Researcher: The target is a phage tail fibre protein N-terminal domain-containing protein from Bacillota, possibly just one domain of it.

Its sequence is: MNENSVITKTRRRKLCMAASDPEKPLAVITHVAFGNGGVNGSGEPLVPLETQTALNSELARYEVESVTYPAETTARYAVTIPKDALVGEEISEAALVDSDGDVVAIKTMYPKKKDEDVSFTFEFDDEF

The starting design, a 94-residue minibinder, is: RLPLFDPETGEPAFSAGQLFYITIFDGDGDQLGPRQPANAQPKDYRKAYRKALKKKPGLSDEEIEKILDQAEKDLAFYIKYLKEMKEIRKALDR

In silico complex, binder last:
């Protein structure tokens, strides 16, 4: 288990309902959100909590630009932070967001300082 | 369980499903350094960065290690260095 990653309780509830209630289909993943609240005062990544409904300090959200399947039950969501976006920010947390706007998975990381004139392409693997 | 980096090449050693990846591109769309695990510690990138720097002409082993020491502290420094080397090469090619 990756200690820097969590599937939220919100997602678990939605999966339960989607499997058991035909009136409640599962929302698809549409965005990856990024924030600068993923580290403690010493700069170490926090362990995300499954009870979170949001990033600790969200900066922006970006539409998923592609989905690929590197393994039978793994979806890989790609998003790009453009060269003009989040300049000067230190990115340390990311979340999968579904079409209902719910945060369904969270990862934390050591800070990545976004410099001008570079883009970051992140690939968020979602393993079932 | 696979390690985050191949111990012999310094390239990311992937396993499906548990990794979160970053790839950095400059303003011309050129890739700056390797695709790498975003959740790894900065020091875990050192071997991959060394391999990329050794491909650049004109750097001694000592200069490479100084750059890597700074890059372990700040990924943005490594990105800035690669951007500067690309600009220097463009100027020399004129």
């Amino acid at each position: 288990m990756n200690e820097n990653s969590v599937i939220t309780k919100t997602r678990r509830r939605k999966l339960c309902m989607a499997a058991s209630d035909p009136e409640k289909p599962l929302a698809v993943i549409t965005h990856v959100a990024f924030g600068n609240g993923g580290v403690n005062g010493s700069g170490e990544p926090l362990v995300p909590l499954e009870t979170q409904t949001a990033l600790n300090s969200e900066l922006a959200r970006y539409e998923v630009e592609s989905v690929t399947y590197p393994a039978e039950t793994t979806a890989r969501y790609a998003v790009t932070i453009p060269k003009d976006a989040l300049v000067g920010e230190e990115i340390s947390e990311a979340a999968l967001v579904d079409s209902d706007g719910d945060v369904v998975a969270i990862k934390t990381m050591y800070p990545k300082k976004k410099d001008e004139d570079v883009s970051f392409t992140f690939e968020f693997d979602d393993e079932f | 369980r696979l390690p985050l980096f191949d111990p012999e090449t310094g390239e990311p050693a992937f396993s499906a499903g548990q990794l979160f990846y970053i790839t950095i591109f400059d303003g011309d769309g050129d890739q700056l350094g390797p695709r790498q695990p975003a959740n790894a510690q900065p020091k875990d990138y050192r071997k991959a960065y060394r391999k990329a720097l050794k491909k650049k002409p004109g750097l001694s082993d000592e200069e490479i290690e100084k750059i890597l020491d700074q890059a372990e502290k700040d990924l943005a420094f490594y990105i800035k260095y690669l951007k500067e080397m690309k600009e220097i090469r463009k100027a020399l090619d004129r």

Where does it sit on the target?

Modeller: Along the target strand running from S119 to D125. The binder's first strand pairs with it through backbone hydrogen bonds, while binder F20, I22 and I24 cover a hydrophobic patch that includes target M109, V118, F120, F122 and F124. All structures and outcomes here come from computation, not measurement. Each trial mutates the parent sequence, meaning the best binder so far.

Researcher: Does I22Y with L32V enhance predicted affinity over the starting design?

Modeller: No, it is diminished. Binder I22 rests against target K112, F120 and F122, while L32, in a binder loop, only grazes target V118. The variant cannot be placed reliably. Tyrosine's hydroxyl may suit this greasy patch poorly, but either mutation could be responsible.

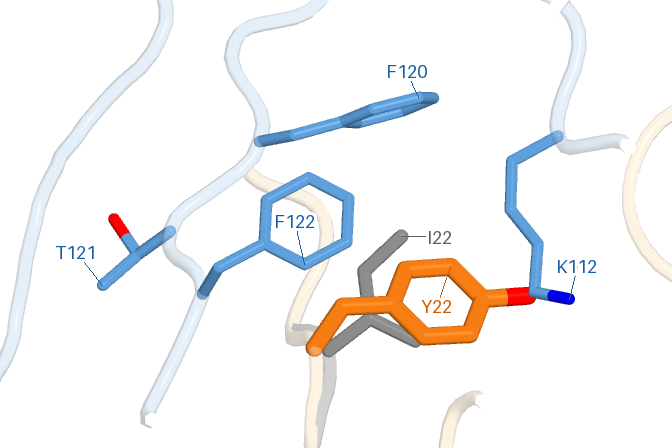
I22Y beside target K112, F120 and F122, with the old side chain gray, the new one orange and target residues blue. Only one of the repeated predictions is pictured each time, with dashes for its possible hydrogen bonds; only those that persist from model to model count as bonds in the text.

Researcher: Would Q41W bind better or worse than the parent sequence?

Modeller: Neither; the prediction is about the same, so Q41 stays. This binder loop glutamine lies against target Y110 and hydrogen-bonds to it, whereas tryptophan hardly reaches it. Binder N39 gains contact with target M109, while binder I22 and I79 lose some packing. These changes may roughly cancel.

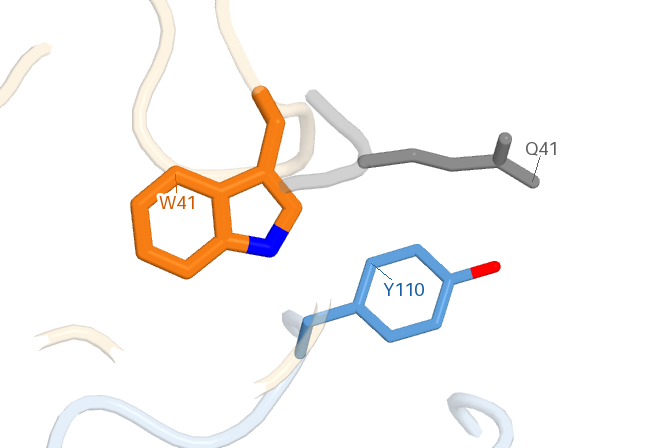
Q41W next to target Y110.

Researcher: Would G17I with N39Y be preferred for engaging the target?

Modeller: No, the parent sequence is predicted to bind better. Both are binder loop positions at the fringe: G17 brushes target T74, D125 and E127, and N39 brushes target T108, M109 and Y110. No dependable complex emerges. The larger side chains might crowd these edges, though such faint contacts explain little.

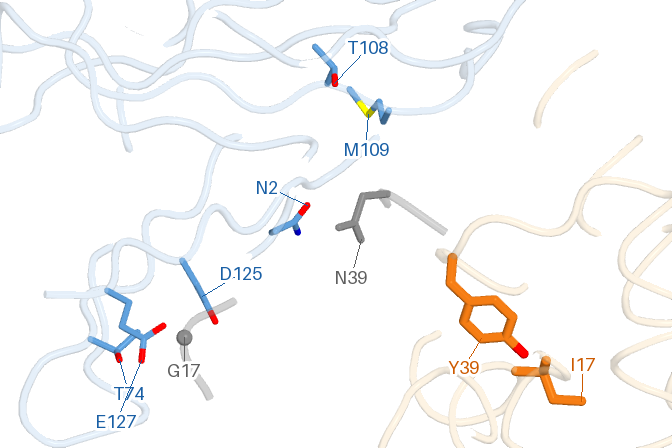
G17I and N39Y laid onto the parent's pose, near target T74, T108, M109, D125 and E127.

Researcher: Does I22S enhance affinity?

Modeller: No, computed affinity is diminished, and the binder's placement becomes uncertain. Serine is small and polar, so it probably cannot replace isoleucine's packing against target F120, F122 and K112.

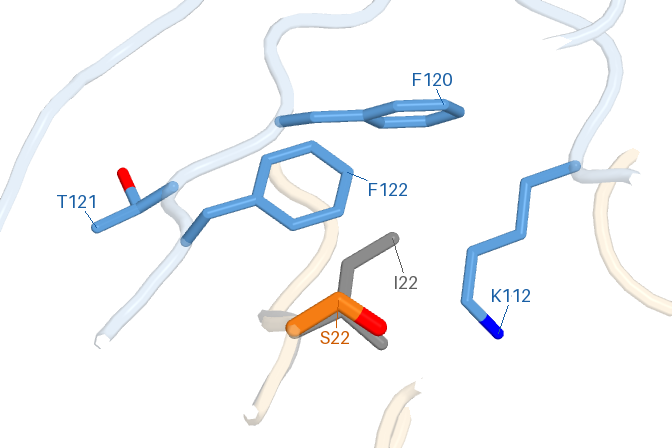
I22S with target K112, F120 and F122.

Researcher: Would I22F with L75P bind better or worse?

Modeller: Far better in the prediction, and this becomes the parent sequence. Binder F22 contacts target K112 and F122, though no longer F120. In the binder loop, L75 leans on target K112, whereas P75 meets target E90 and forms a backbone hydrogen bond with target K113. Binder Y78 also gains contact with target K112, while binder A38 loses its packing on target F122 and binder Q41 its hydrogen bond to target Y110. Phenylalanine may suit the aromatic patch, and proline may hold the loop in a useful shape, but neither can be credited alone.

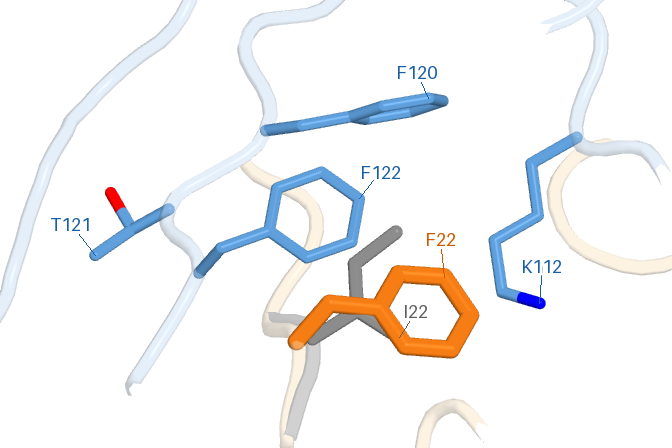
I22F among target K112, F120 and F122.

Researcher: Would T23Y with D26R be preferred over this new parent sequence?

Modeller: No, the parent is expected to bind far better. Binder T23 pairs its backbone with target T121, and binder D26, in the following loop, skims target D117 and V118. The variant has no trustworthy placement. Either a bulky ring or a reversed charge might disturb the strand pairing.

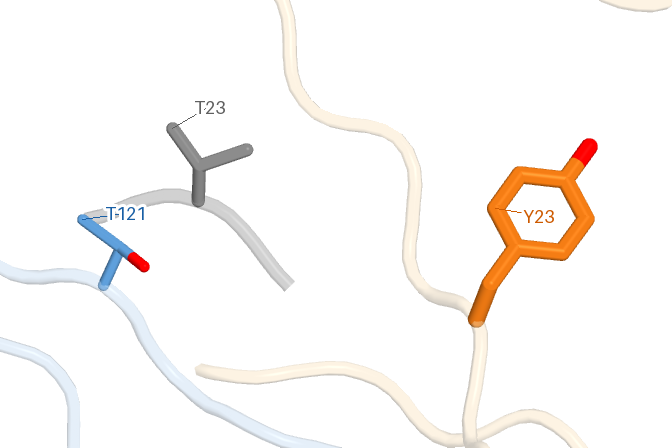
T23Y laid onto the parent's pose, beside target T121.

Researcher: Does E72L improve affinity?

Modeller: No, predicted affinity falls sharply. E72, in the binder's second helix, has a hydrogen bond with target Y110 involving backbone, while leucine makes no persistent target contact. Binder A38 regains its packing against target F122, but that apparently cannot make up for the lost polar link.

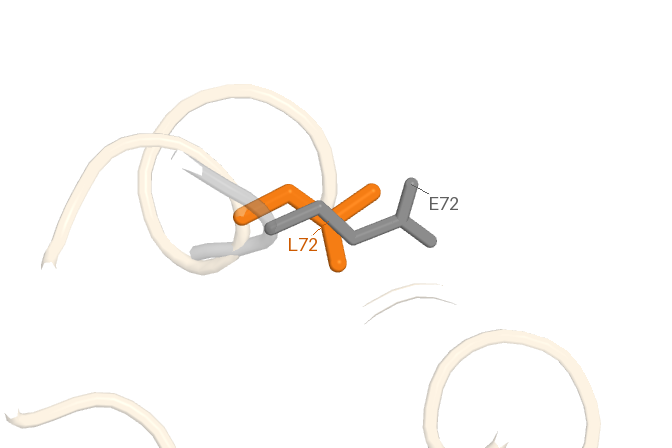
E72L, with no target residue near enough to be drawn.

Researcher: Would F25E bind better or worse?

Modeller: Worse, by prediction. This binder strand position keeps its backbone bond to target S119, but binder Y21 stops packing against target E123. Glutamate favors strands less than phenylalanine does, so it may loosen the paired segment.

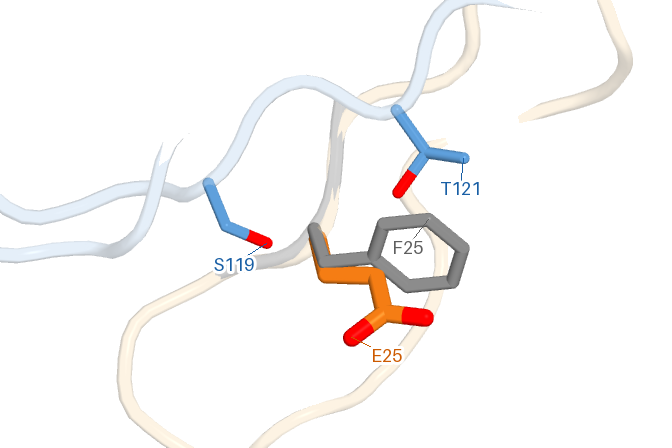
F25E alongside target S119 and T121.

Researcher: Would G17H with I24Q be preferred?

Modeller: No, modelled binding is far better for the parent sequence. There, binder G17 has no lasting target contact, while binder I24 sits against target V118 and F120. The variant cannot be positioned with confidence. A polar amide on that hydrophobic surface is a plausible cause, although losing the loop glycine could also matter.

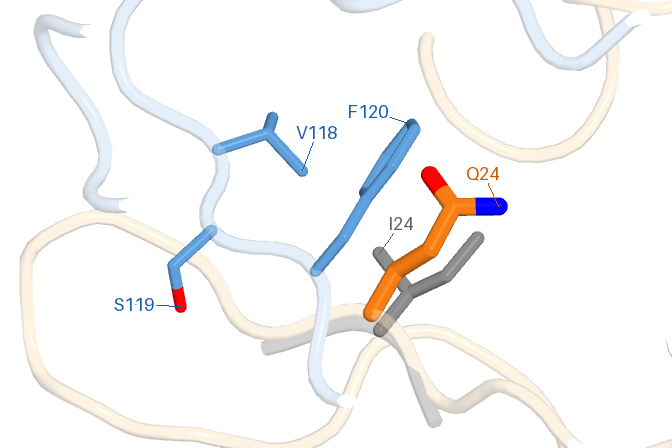
I24Q with target V118, S119 and F120.

Researcher: Does Q18R show enhanced affinity?

Modeller: No, it is predicted to be greatly diminished. In this binder loop, glutamine grazes target D125 and arginine grazes target E127, with no salt bridge despite the acidic neighbours. Binder A38 gains packing against target F122. These contacts do not explain so large a drop.

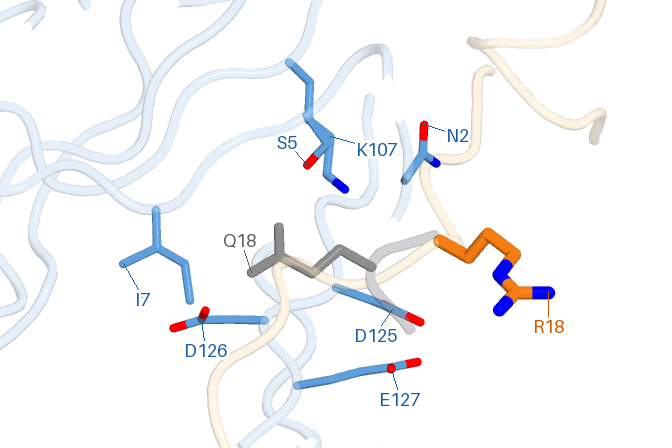
Q18R near target N2, K107, D125 and E127.

Researcher: Would I79W bind better or worse?

Modeller: Far worse, as computed. From the binder's third helix, I79 reaches target V118 and F120, the same pair that binder I24 covers. Tryptophan keeps no stable contact with the target, which suggests its ring is too large for the space.

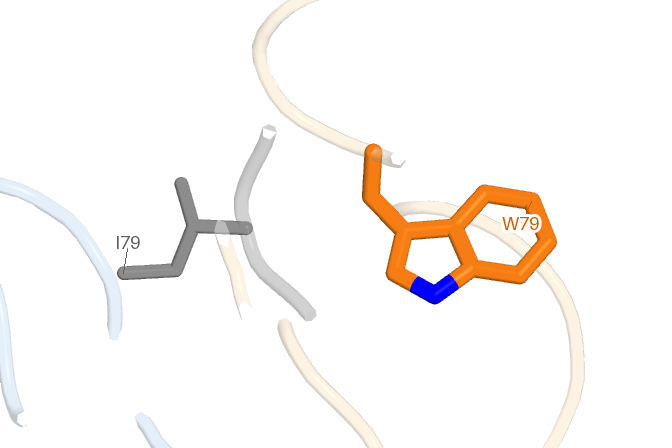
I79W, with the old binder laid onto the new pose and no target residue close enough to show.

Researcher: Would I24F be preferred over the parent sequence?

Modeller: No, the parent is predicted to bind far better. Binder F24 still touches target V118 and F120. Binder F22 gains target M109 and F120, and binder Q41 recovers its hydrogen bond to target Y110, but binder F20 loses target A94. The contacts alone do not account for the result; perhaps the larger ring shifts how the strand sits.

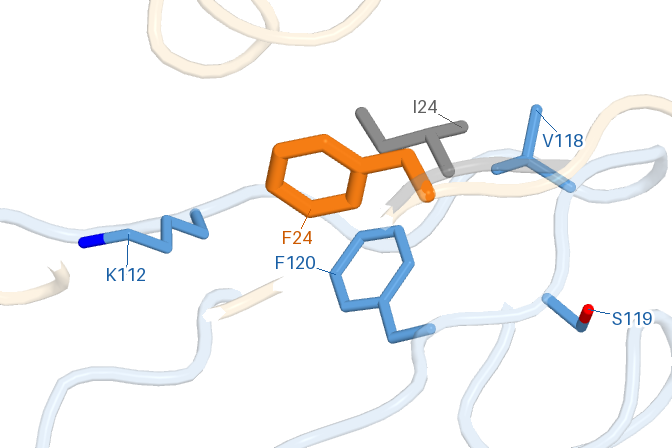
I24F beside target K112, V118 and F120.

Researcher: Does L19H raise affinity?

Modeller: No, modelled affinity is much lower. Just before the binder's first strand, both residues lie against target D125 and bond to its backbone. Binder Q18 gains contacts with target N2 and F124, and at target Y110, binder Q41 gains a hydrogen bond while binder P42 loses its packing. No clear cause stands out.

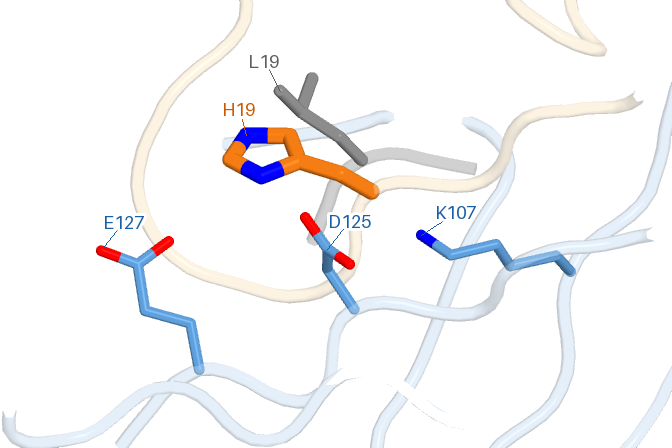
L19H with target K107, D125 and E127.

Researcher: Would L19G bind better or worse?

Modeller: Better, according to the prediction, so it joins I22F and L75P in the parent sequence. Glycine gives up leucine's packing against target D125 but keeps the backbone hydrogen bond. The backbone seems to be what matters here, and glycine's freedom may let the loop enter the strand with less strain than leucine or histidine allows.

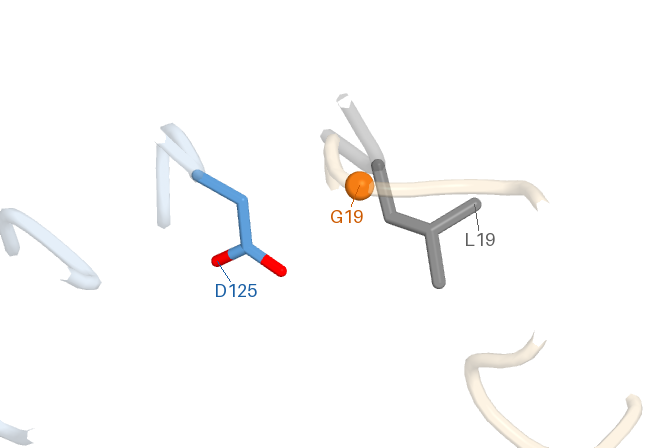
L19G next to target D125.

Researcher: Would Y21R with K73E be preferred?

Modeller: No, the parent sequence is expected to bind far better. On the binder strand, arginine retains the backbone bond to target E123 but loses tyrosine's packing there, and forms no salt bridge. In the binder's second helix, K73 brushes target Y110, whereas glutamate has no consistent contact. Binder P75 loses its bond to target K113, and binder Y78 leaves target Y110, although binder Q41 gains a hydrogen bond there. Both regions are disturbed, so the mutations' effects cannot be separated.

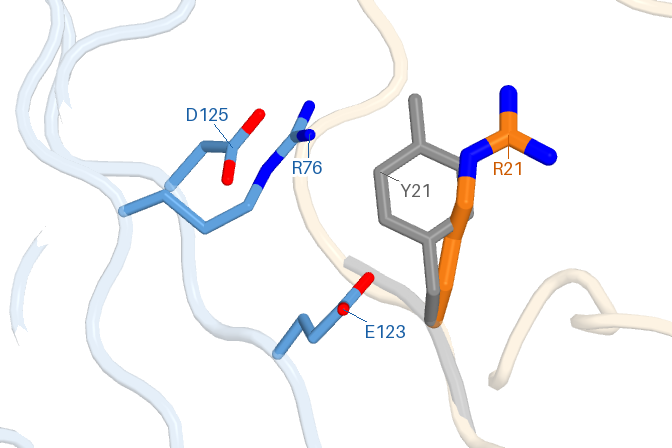
Y21R near target R76, E123 and D125.

Researcher: Does F22Y enhance affinity?

Modeller: No, predicted affinity drops greatly. Tyrosine still meets target K112 and F122. Binder K83 gains a salt bridge with target D115, while binder Y78 loses contact with target Y110. Since the only addition is a hydroxyl, the likely cost is burying a polar group in hydrophobic surroundings.

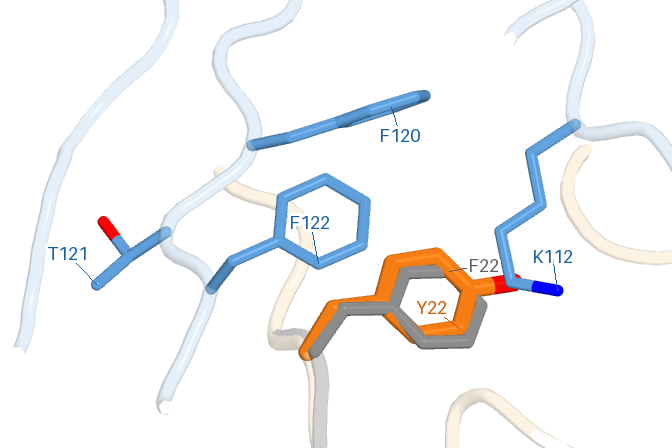
F22Y among target K112, F120 and F122.

Researcher: Which design ranks best overall?

Modeller: The one carrying L19G, I22F and L75P. It is predicted to bind far better than the start, with a confidently modelled interface.

Its sequence is: RLPLFDPETGEPAFSAGQGFYFTIFDGDGDQLGPRQPANAQPKDYRKAYRKALKKKPGLSDEEIEKILDQAEKDPAFYIKYLKEMKEIRKALDR

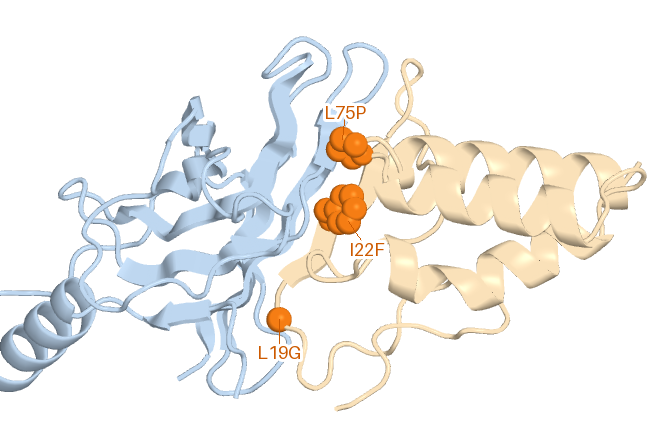
The whole final complex, with the target pale blue, the binder pale orange and the side chains that differ from the start as orange spheres.

Researcher: What does this target want from a binder?

Modeller: The predictions favor an extended backbone pairing, with binder positions 19, 21, 23, 25 and 27 bonded to target D125, E123, T121, S119 and D117 respectively. Glycine does best of the residues tried at 19, and the aromatics at 21 and 25 are retained. Facing the hydrophobic patch, they favor well-fitted nonpolar binder side chains: phenylalanine at 20 and 22, and isoleucine at 24 and 79, although 20 is never varied.

Beside the strand, the favored design holds target Y110, K112 and K113 through binder E72, P75 and Y78, with the benefit of P75 seen only together with F22.

On the binder, the predictions argue against hydroxyl-bearing residues at 22, large rings at 24 or 79, arginine at 18, histidine at 19, glutamate at 25 and leucine at 72. Neither extra bulk nor a positive charge near the target's acidic residues is enough to improve predicted binding.